# Reading an antibody interface on 4-hydroxybenzoyl-CoA thioesterase, one candidate at a time

The target is 4-hydroxybenzoyl-CoA thioesterase from Azospirillum.

Target sequence: MPAFVTQRAVRFSDCDPAGIVYFPRCFDLMNGVVEDWWTAMGFPWRTTIPERRLGLPTAVMTTEFLAPSFLGDPLTCSLTVVRIGGASLDLRHEVRSDGQLRFRAAQTVVCTSLDTHKSQPWPEDVRSAFAAYLESPHAHDPSA

Starting antibody, VH and VL, each numbered sequentially along the chain shown: VH: QVQLQESGPGLVAPSQSLSITCTVSGFSLSEYEVNWVRQPPGKGLEWLGMITLTGTTDYNSALKSRLSISKDNSKSQVFLKMNSLHTDDTARYYCARAYNYVFVYWGQGTTVTVSS VL: DIVLTQSPASLSASVGETVTITCRASGNLNGRVAWYQQKQGKSPQLLVYYASNLADGVPSRFSGSGSGTQYSLKINSLQPDDFGSYYCQHIDDKITFGGGTKLEIK

The two are predicted to dock like this:
């Protein structure tokens, strides 16, 4: 399965007073996974965004919270490319602990210019790198 | 198993609106996009539009002003609406599940005839 | 928008023959091509995606190839079940289909 996979741990700052992950932190965690993914592709945000003047706003995000996560839980975060548009990108996030799906999300990112704030085509080298994370149309089955 | 099934009106008068429902099973609309494709009698395939897993839509630019696609994830249904029908909108209408614009699973299609 | 021109528009061949269907594009497709088979009265079925990858369950006598602006679908050793229409498709957010090639028994 051609997913980007990274590991996280639930930290104290991610939790409410009961030691349960506070839901806005799930979004920060997923954003960090996207950033790490871009770094793994050779396009770290620290240099790529300012040098190429790319904005990467999230246009739409849908999230399902399926089970609670607790302070200290190990999290396996997987990111898959679902759809590569000319100026957009659809991603699937799955976050698991000990094999149990804790939450998942679908995210649409739009490529924008930081100079004009309008959408623009992905740079070709970036677009080509996204393709490595597409699944086979026939190999994709829903997993538990 | 993955299945899609179209349900439509059969016969519709010109200038009226078309509504077709695609009912899906074996997958979640929160995970996959659904596309609409039509085929006039004896002619080729024409893409109409789609709705993504996040609910965004896109349409064939030539037909965009007349099309609306929506869905209800809880009912496993996708809806196609086309306004201001012409007789050349007579076609078999398909819904299909796609992954990165590749159409693996197709419904049987439903025939819509636009005639006075 | 990209225009896809399929050739030939129709083709007659005998069981056991090898045929090739072509899809020419008005611009570079970068291998983003799918091929579909449609038998009379049936829904289209995926044969090939990303120019050369065979879809699950498709016999190995089908193959796709090409690059840039020209792509081909080859059918070795035609079987009776292979007769029907074939369509190429640009895998893009501006989805287009070729006009089709009808493959008939000679």
């Amino acid at each position: 399965m051609p997913a980007f996979v990274t590991q996280r741990a639930v930290r104290f700052s991610d939790c409410d007073p009961a030691g349960i992950v506070y839901f806005p932190r799930c979004f920060d965690l997923m954003n960090g996974v996207v950033e790490d993914w871009w770094t793994a592709m050779g396009f770290p945000w620290r240099t790529t965004i300012p040098e190429r003047r790319l904005g990467l706003p999230t246009a739409v995000m849908t999230t399902e919270f399926l089970a609670p996560s607790f302070l200290g839980d190990p999290l396996t975060c997987s990111l898959t490319v679902v759809r590569i548009g000319g100026a957009s990108l659809d991603l699937r996030h799955e976050v698991r602990s000990d094999g149990q799906l804790r939450f998942r999300a679908a995210q649409t990112v739009v490529c924008t210019s930081l100079d004009t704030h309008k959408s623009q085509p992905w740079p070709e080298d970036v677009r080509s790198a996204f393709a490595a994370y597409l699944e086979s149309p026939h190999a994709h089955d829903p997993s538990a | 198993q993955v299945q899609l099934q179209e349900s439509g009106p059969g016969l519709v008068a010109p200038s009226q609106s078309l509504s077709i429902t695609c009912t899906v099973s074996g997958f979640s609309l929160s995970e996959y996009e659904v596309n609409w494709v039509r085929q006039p009698p004896g002619k080729g395939l024409e893409w109409l539009g789609m709705i993504t897993l996040t609910g965004t839509t896109d349409y064939n630019s030539a037909l965009k002003s007349r099309l609306s696609i929506s869905k209800d994830n809880s009912k496993s249904q996708v809806f196609l609406k086309m306004n201001s029908l012409h007789t050349d909108d007579t076609a078999r209408y398909y819904c299909a599940r796609a992954y990165n614009y590749v159409f693996v699973y197709w419904g049987q299609g439903t025939t819509v005839t636009v005639s006075s | 928008d990209i225009v896809l021109t399929q050739s030939p528009a129709s083709l007659s061949a005998s069981v056991g023959e090898t045929v090739t269907i072509t899809c020419r594009a008005s611009g570079n497709l970068n291998g983003r091509v799918a091929w579909y088979q449609q038998k009379q009265g049936k829904s289209p079925q995926l044969l090939v995606y990303y120019a050369s990858n065979l879809a699950d369950g498709v016999p190995s006598r089908f193959s796709g190839s090409g690059s840039g602006t020209q792509y081909s679908l080859k059918i070795n050793s035609l079987q009776p079940d292979d007769f029907g229409s074939y369509y190429c498709q640009h895998i893009d957010d501006k989805i287009t289909f070729g006009g089709g090639t009808k493959l008939e028994i000679k």

Every structure and every change in binding described here is computed by a model that scores predicted interfaces; nothing has been measured.

1. VH Tyr32, in CDR-H1, packs on the target's His140, and VH Thr52, in CDR-H2, packs on Arg83. Say whether VH Y32H + T52S hurts or helps the binder's binding to the target. It helps, by prediction, and both mutations are carried forward. His32 now only grazes Arg92, and Ser52 touches Arg83 and Asp90 lightly. VH Glu33 loses its salt bridge with Arg83, and VH Tyr99 loses its contacts with Val81 and Val82. Against those losses, VL Asp93 gains a salt bridge with Arg127, a pairing of opposite charges that may account for some of the gain.

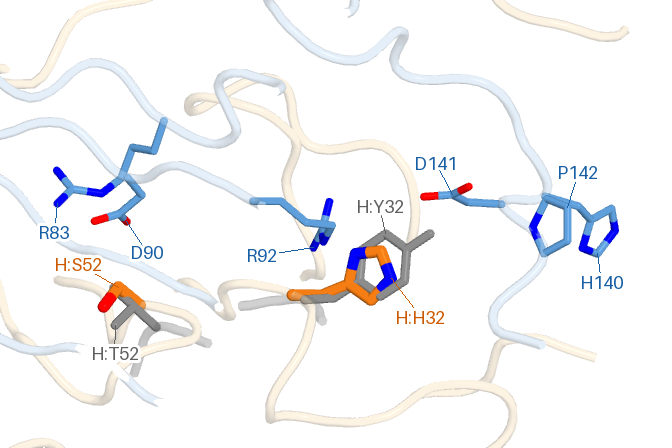
VH Y32H and T52S, drawn with target residues Arg83, Asp90, Arg92 and His140; old side chains are gray, new ones orange and the target's blue. Throughout, dashed lines are the polar contacts of just the one model drawn; a bond that most other predictions lack is treated as absent in the text.

2. VH Leu53, in CDR-H2, packs on the target's Val82, Asp90 and Ala106. VL Tyr49, a framework residue, packs on Pro137, and VL Tyr50, in CDR-L2, lightly touches Leu134. Relative to the running best, would VH L53K + VL Y49F + Y50F be expected to raise or lower binding? Lower it, most likely, and by a wide margin, so the running best stands. The model finds no pose it trusts for this candidate, so there are no new contacts to read. A plausible reason is that lysine puts a charge where leucine had offered a greasy surface, though the three mutations can't be separated.

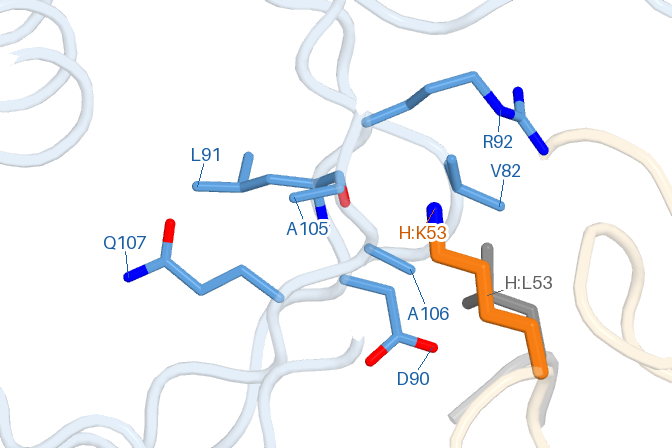
VH L53K laid onto the earlier design's pose, near target residues Val82, Asp90, Arg92 and Ala106.

3. VL Asn30, in CDR-L1, and VL Ile95, in CDR-L3, have no steady contact with the target. Would the VL N30D + I95V variant bind the target less well than the running best? No, it is predicted to bind better, and both mutations are kept. Yet neither Asp30 nor Val95 makes a steady contact either, and the one change seen elsewhere is a loss: VH Val104 no longer packs on Pro137. The contacts don't explain this gain.

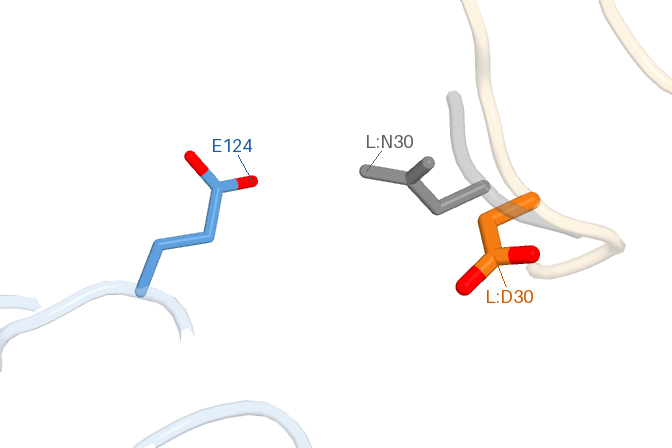
VL N30D, with target residue Glu124.

4. VH Thr54, in CDR-H2, packs on the target's Val60, Ala106 and Gln107 and hydrogen-bonds to Thr108. VL Tyr49 packs on Pro137, and VL Asp92, in CDR-L3, forms a salt bridge with Arg127. If we swap in the VH T54A + VL Y49L + D92E variant, does the binder hold onto the target any differently? Yes, it is expected to lose hold, and badly; the running best stays. The whole pose shifts. Ala54 keeps the packing, and its backbone now hydrogen-bonds to Thr62, but the bond to Thr108 is gone, probably because alanine has no hydroxyl. Leu49 only brushes Pro137. Glu92 keeps its salt bridge, while neighboring VL Asp93 loses its own with Arg127. Which mutation does the damage is unclear.

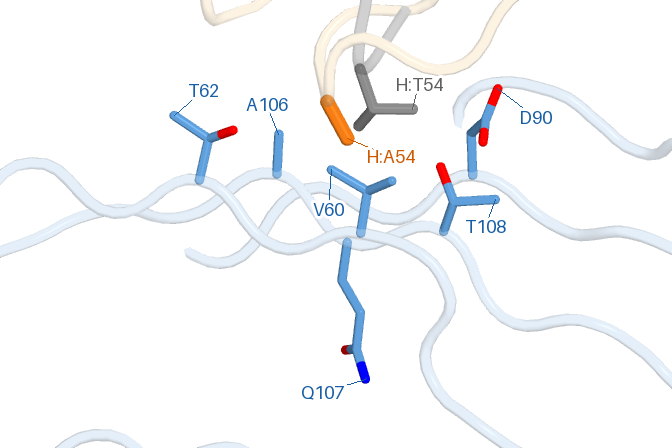
VH T54A, near target residues Val60, Thr62, Ala106, Gln107 and Thr108.

5. VH Thr56, in CDR-H2, lightly touches the target's Val60, Arg83 and Thr108; VH Asp58, in the same loop, has no steady contact. Does VH T56I + D58E hurt or help binding to the target? Neither, according to the model, and the running best is unchanged. Ile56 packs on Thr108 and Glu58 forms a salt bridge with Arg83, as opposite charges allow. On paper the interface looks richer, but the predicted binding doesn't follow, and the contacts don't say why.

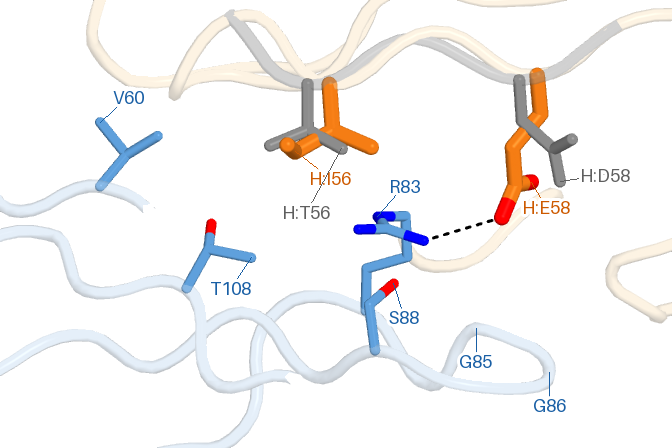
VH T56I and D58E, near target residues Val60, Arg83 and Thr108.

6. VH Leu53 comes up again, now packing on the target's Asp90 and Ala106. VL Arg32, in CDR-L1, lightly touches Ala131. Would VH L53S + VL R32E be expected to raise or lower binding, relative to the running best? Lower it, most likely, and by a lot, so neither mutation is kept. Again the model settles on no trustworthy pose. Serine is smaller and more polar than leucine, which probably suits this packing site poorly, but the charge reversal at VL position 32 could also contribute.

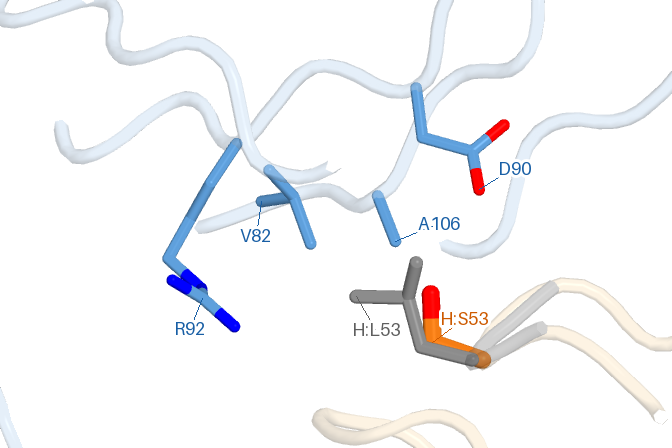
VH L53S, near target residues Val82, Asp90, Arg92 and Ala106.

7. VH His32 has no steady contact at this point. VH Thr54 still packs on the target's Val60, Ala106 and Gln107 and hydrogen-bonds to Thr108, and VL Tyr50 lightly touches Leu134. Would the VH H32N + T54S + VL Y50G variant bind less well than the running best? Yes, far less well by prediction, and the running best stays. No reliable pose emerges, so the contacts can't assign blame. Serine keeps threonine's hydroxyl but loses a methyl group, and glycine removes the tyrosine side chain entirely; either loss of surface might matter.

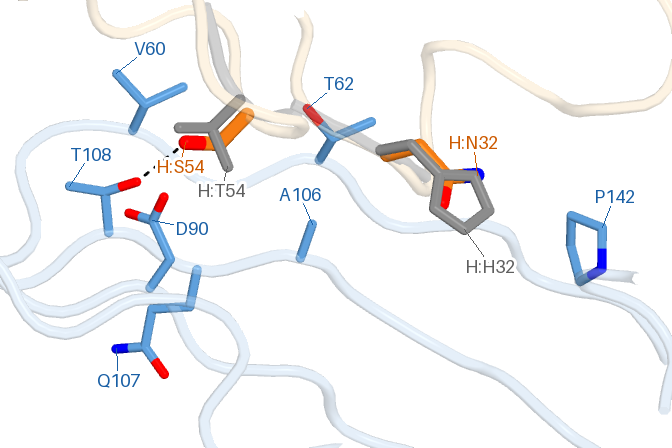
VH T54S and H32N, near target residues Val60, Ala106, Gln107 and Thr108.

8. VH Thr56 lightly touches the target's Val60, Arg83 and Thr108. In CDR-H3, VH Ala98 has no steady contact and VH Tyr105 lightly touches Asp141. If we swap in VH T56I + A98S + Y105N, does the binder hold onto the target any differently? Yes, it is predicted to hold on better, and all three mutations are carried forward. Ile56 packs on Thr108, Ser98 still makes no steady contact, and Asn105 hydrogen-bonds to the backbone of Ala139. Nearby, VH Val2 packs on His140, VH Phe27 packs on Asp141, and VH His32 hydrogen-bonds to Asp141. This new cluster of contacts may underlie the gain, though no single mutation can claim it.

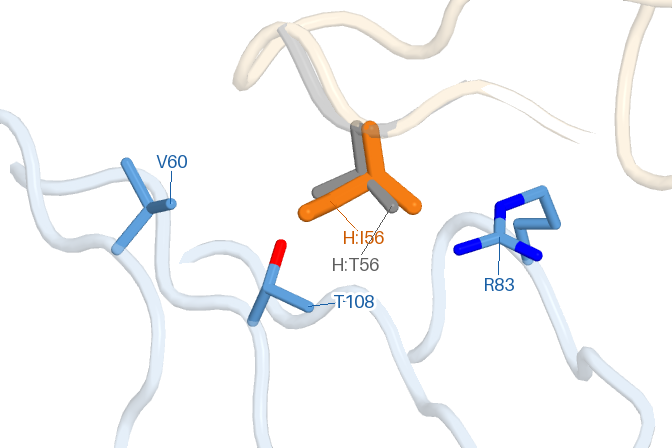
VH T56I, near target residues Val60, Arg83 and Thr108.

9. Two CDR-H3 residues come next. VH Arg97 hydrogen-bonds to the backbone of the target's His138 and Ala139. VH Asn100 packs on Arg83 and Leu134 and hydrogen-bonds to the backbone of Ile84. Does VH R97N + N100E hurt or help binding to the target? It hurts, severely by prediction, and the running best stands. Glu100 keeps all of Asn100's contacts, but Asn97 has no steady contact, perhaps because its side chain is too short to reach. VH Phe27 and His32 also lose their contacts with Asp141, and VH Tyr101 loses its hydrogen bond to Arg83. The pattern points toward position 97 without proving it.

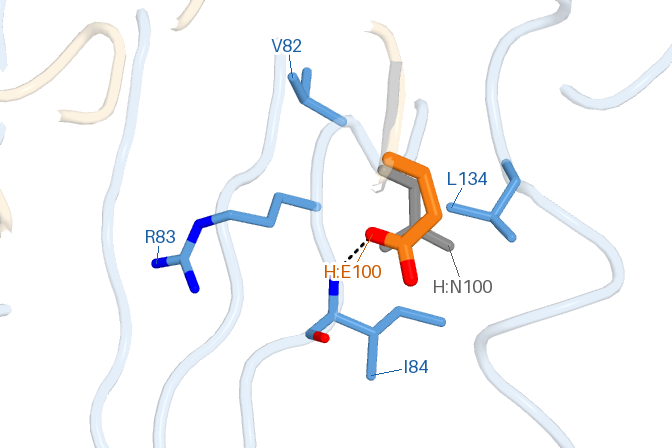
VH N100E, near target residues Val82, Arg83, Ile84 and Leu134.

10. VH Leu53 packs on the target's Val82, Asp90 and Ala106, and VH Asn105 hydrogen-bonds to the backbone of Ala139. VL Asp93, in CDR-L3, packs on Gly85, hydrogen-bonds to the backbone of Gly86 and forms a salt bridge with Arg127. Would VH L53F + N105L + VL D93K be expected to raise or lower binding? Lower it, most likely, so the running best remains. Phe53 keeps leucine's contacts and adds Arg92, and Leu105 packs on Ala139. Lys93, however, sets a positive charge near Arg127, a likely source of repulsion. VH Val2 and Phe27 also lose their packing.

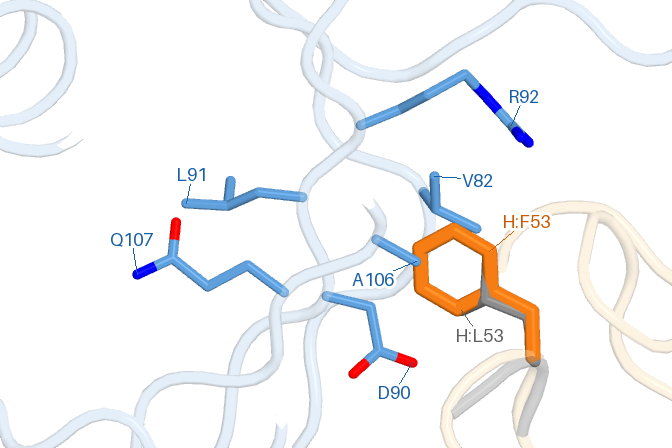
VH L53F, near target residues Val82, Asp90, Arg92 and Ala106.

11. VH Met50, in CDR-H2, packs on the target's Arg83, and VL Tyr50 lightly touches Leu134. Would the VH M50L + VL Y50F variant bind less well than the running best? No, about as well by prediction, and the running best is kept. Leu50 still packs on Arg83 and Phe50 still grazes Leu134. Both swaps roughly preserve size and character, which probably explains the even result.

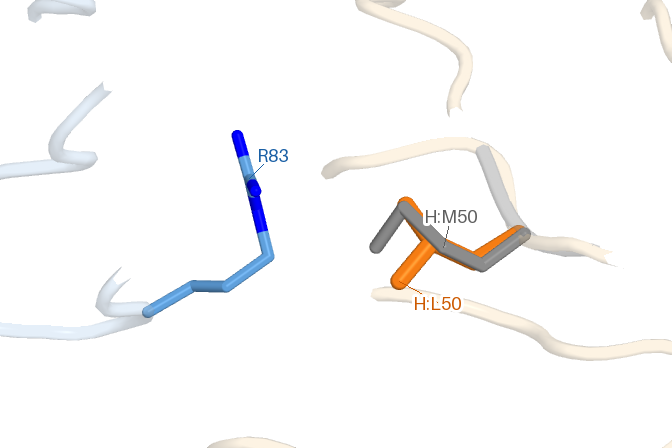
VH M50L, against target residue Arg83.

12. VH Gly26, in CDR-H1, lightly touches the target's Asp141. In CDR-H3, VH Tyr99 packs on Glu135, Ser136, Pro137 and His138, and VH Tyr101 packs on Arg83 and hydrogen-bonds to it. If we swap in VH G26D + Y99D + Y101R, does the binder hold on any differently? Yes, it is expected to lose hold drastically, and the running best stays. The model has no pose it trusts. All three mutations place a charge near a target residue of the same sign, so repulsion is a reasonable suspect, along with the loss of two aromatic rings.

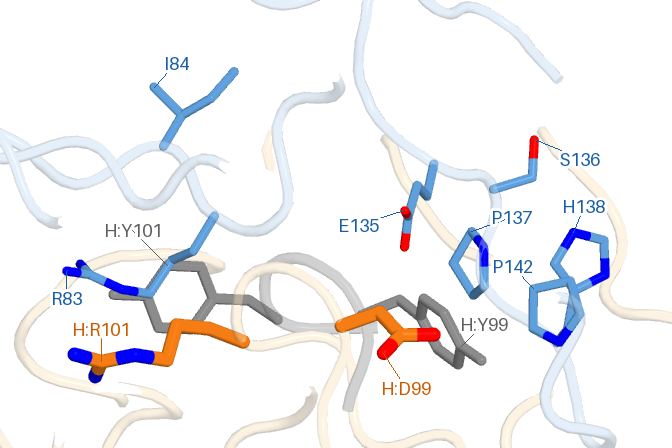
VH Y99D and Y101R, near target residues Arg83, Glu135, Ser136, Pro137 and His138.

13. VH Leu53 packs on the target's Val82, Asp90 and Ala106, while VL Asp93 contacts Gly85 and Gly86 and forms a salt bridge with Arg127. Does VH L53A + VL D93E hurt or help the binder's binding? It hurts, by prediction, and the running best stands. Ala53 makes no steady contact, presumably because it is too small. Glu93 packs on Gly85 and Gly86 but loses both the hydrogen bond and the salt bridge, even though its charge is unchanged. The two effects can't be told apart.

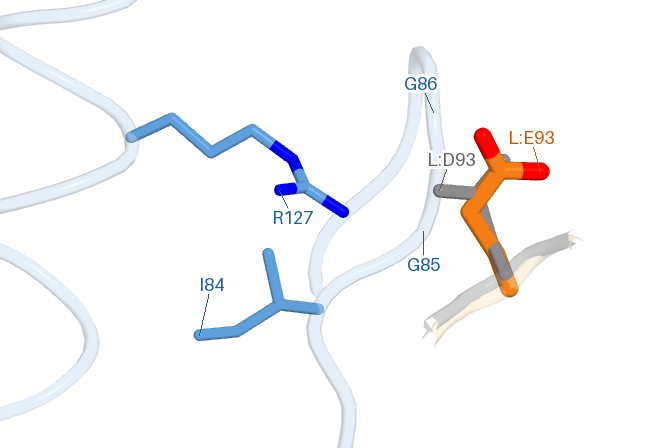
VL D93E, near target residues Gly85, Gly86 and Arg127.

14. VH Tyr101 packs on and hydrogen-bonds to the target's Arg83, VL Tyr49 packs on Pro137, and VL Asp93 makes the contacts just described. Relative to the running best, would VH Y101L + VL Y49F + D93E be expected to raise or lower binding? Lower it, most likely, and the running best is unchanged. Leu101 makes no steady contact; it has no polar group to replace tyrosine's hydrogen bond. Phe49 still packs on Pro137. Glu93 keeps its salt bridge this time but not its hydrogen bond to Gly86. VH Glu33 also stops packing on Arg83.

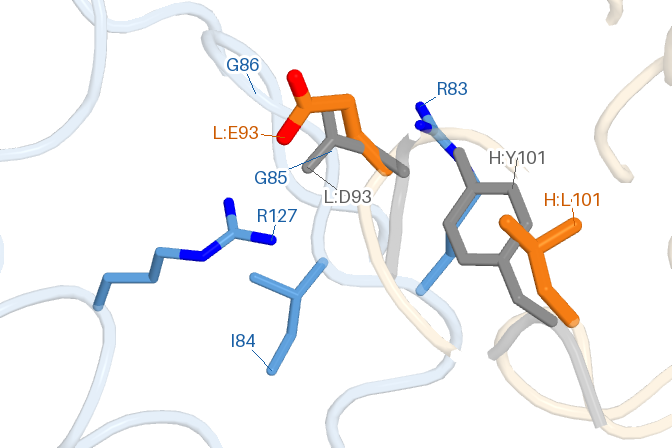
VL D93E and VH Y101L, near target residues Arg83, Gly85, Gly86 and Arg127.

The overall best is the candidate carrying VH Y32H + T52S + T56I + A98S + Y105N and VL N30D + I95V, predicted to bind far better than the starting antibody.

Final sequence: VH: QVQLQESGPGLVAPSQSLSITCTVSGFSLSEHEVNWVRQPPGKGLEWLGMISLTGITDYNSALKSRLSISKDNSKSQVFLKMNSLHTDDTARYYCARSYNYVFVNWGQGTTVTVSS VL: DIVLTQSPASLSASVGETVTITCRASGNLDGRVAWYQQKQGKSPQLLVYYASNLADGVPSRFSGSGSGTQYSLKINSLQPDDFGSYYCQHIDDKVTFGGGTKLEIK

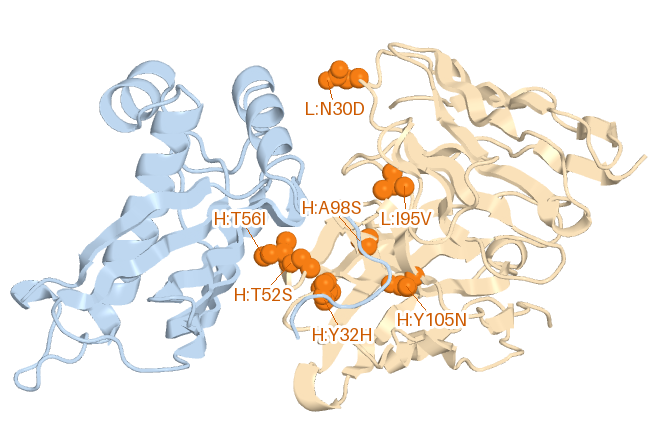
The whole final complex, target pale blue and binder pale orange, with the side chains that differ from the start shown as orange spheres.

So what does this target want from a binder? The predictions favor a leucine at VH position 53, packed against Val82, Asp90 and Ala106. Lysine, serine, phenylalanine and alanine all appear there in losing candidates, though always alongside other mutations. Threonine at VH 54 looks similarly valuable, since it combines packing with a hydrogen bond to Thr108; alanine and serine both come up in candidates that lose badly.

In CDR-H3, the predictions favor a long side chain that can hydrogen-bond at position 97 and tyrosines at 99 and 101, where an aromatic ring can pack and, at 101, also hydrogen-bond to Arg83. Asparagine at 105 arrives with a gain and reaches Ala139's backbone. On VL, acids at 92 and 93 suit Arg127. At 93, aspartate looks better than glutamate or lysine, again with partner mutations clouding the case.

Some positions seem forgiving: leucine for methionine at VH 50 and phenylalanine for tyrosine at VL 50 change little together. What the predictions suggest avoiding is new positive charge near Arg83 or Arg127, new negative charge near Glu135 or Asp141, and small or polar replacements at VH 53. Nor is an added contact a promise of tighter predicted binding, as the new salt bridge from VH Glu58 shows.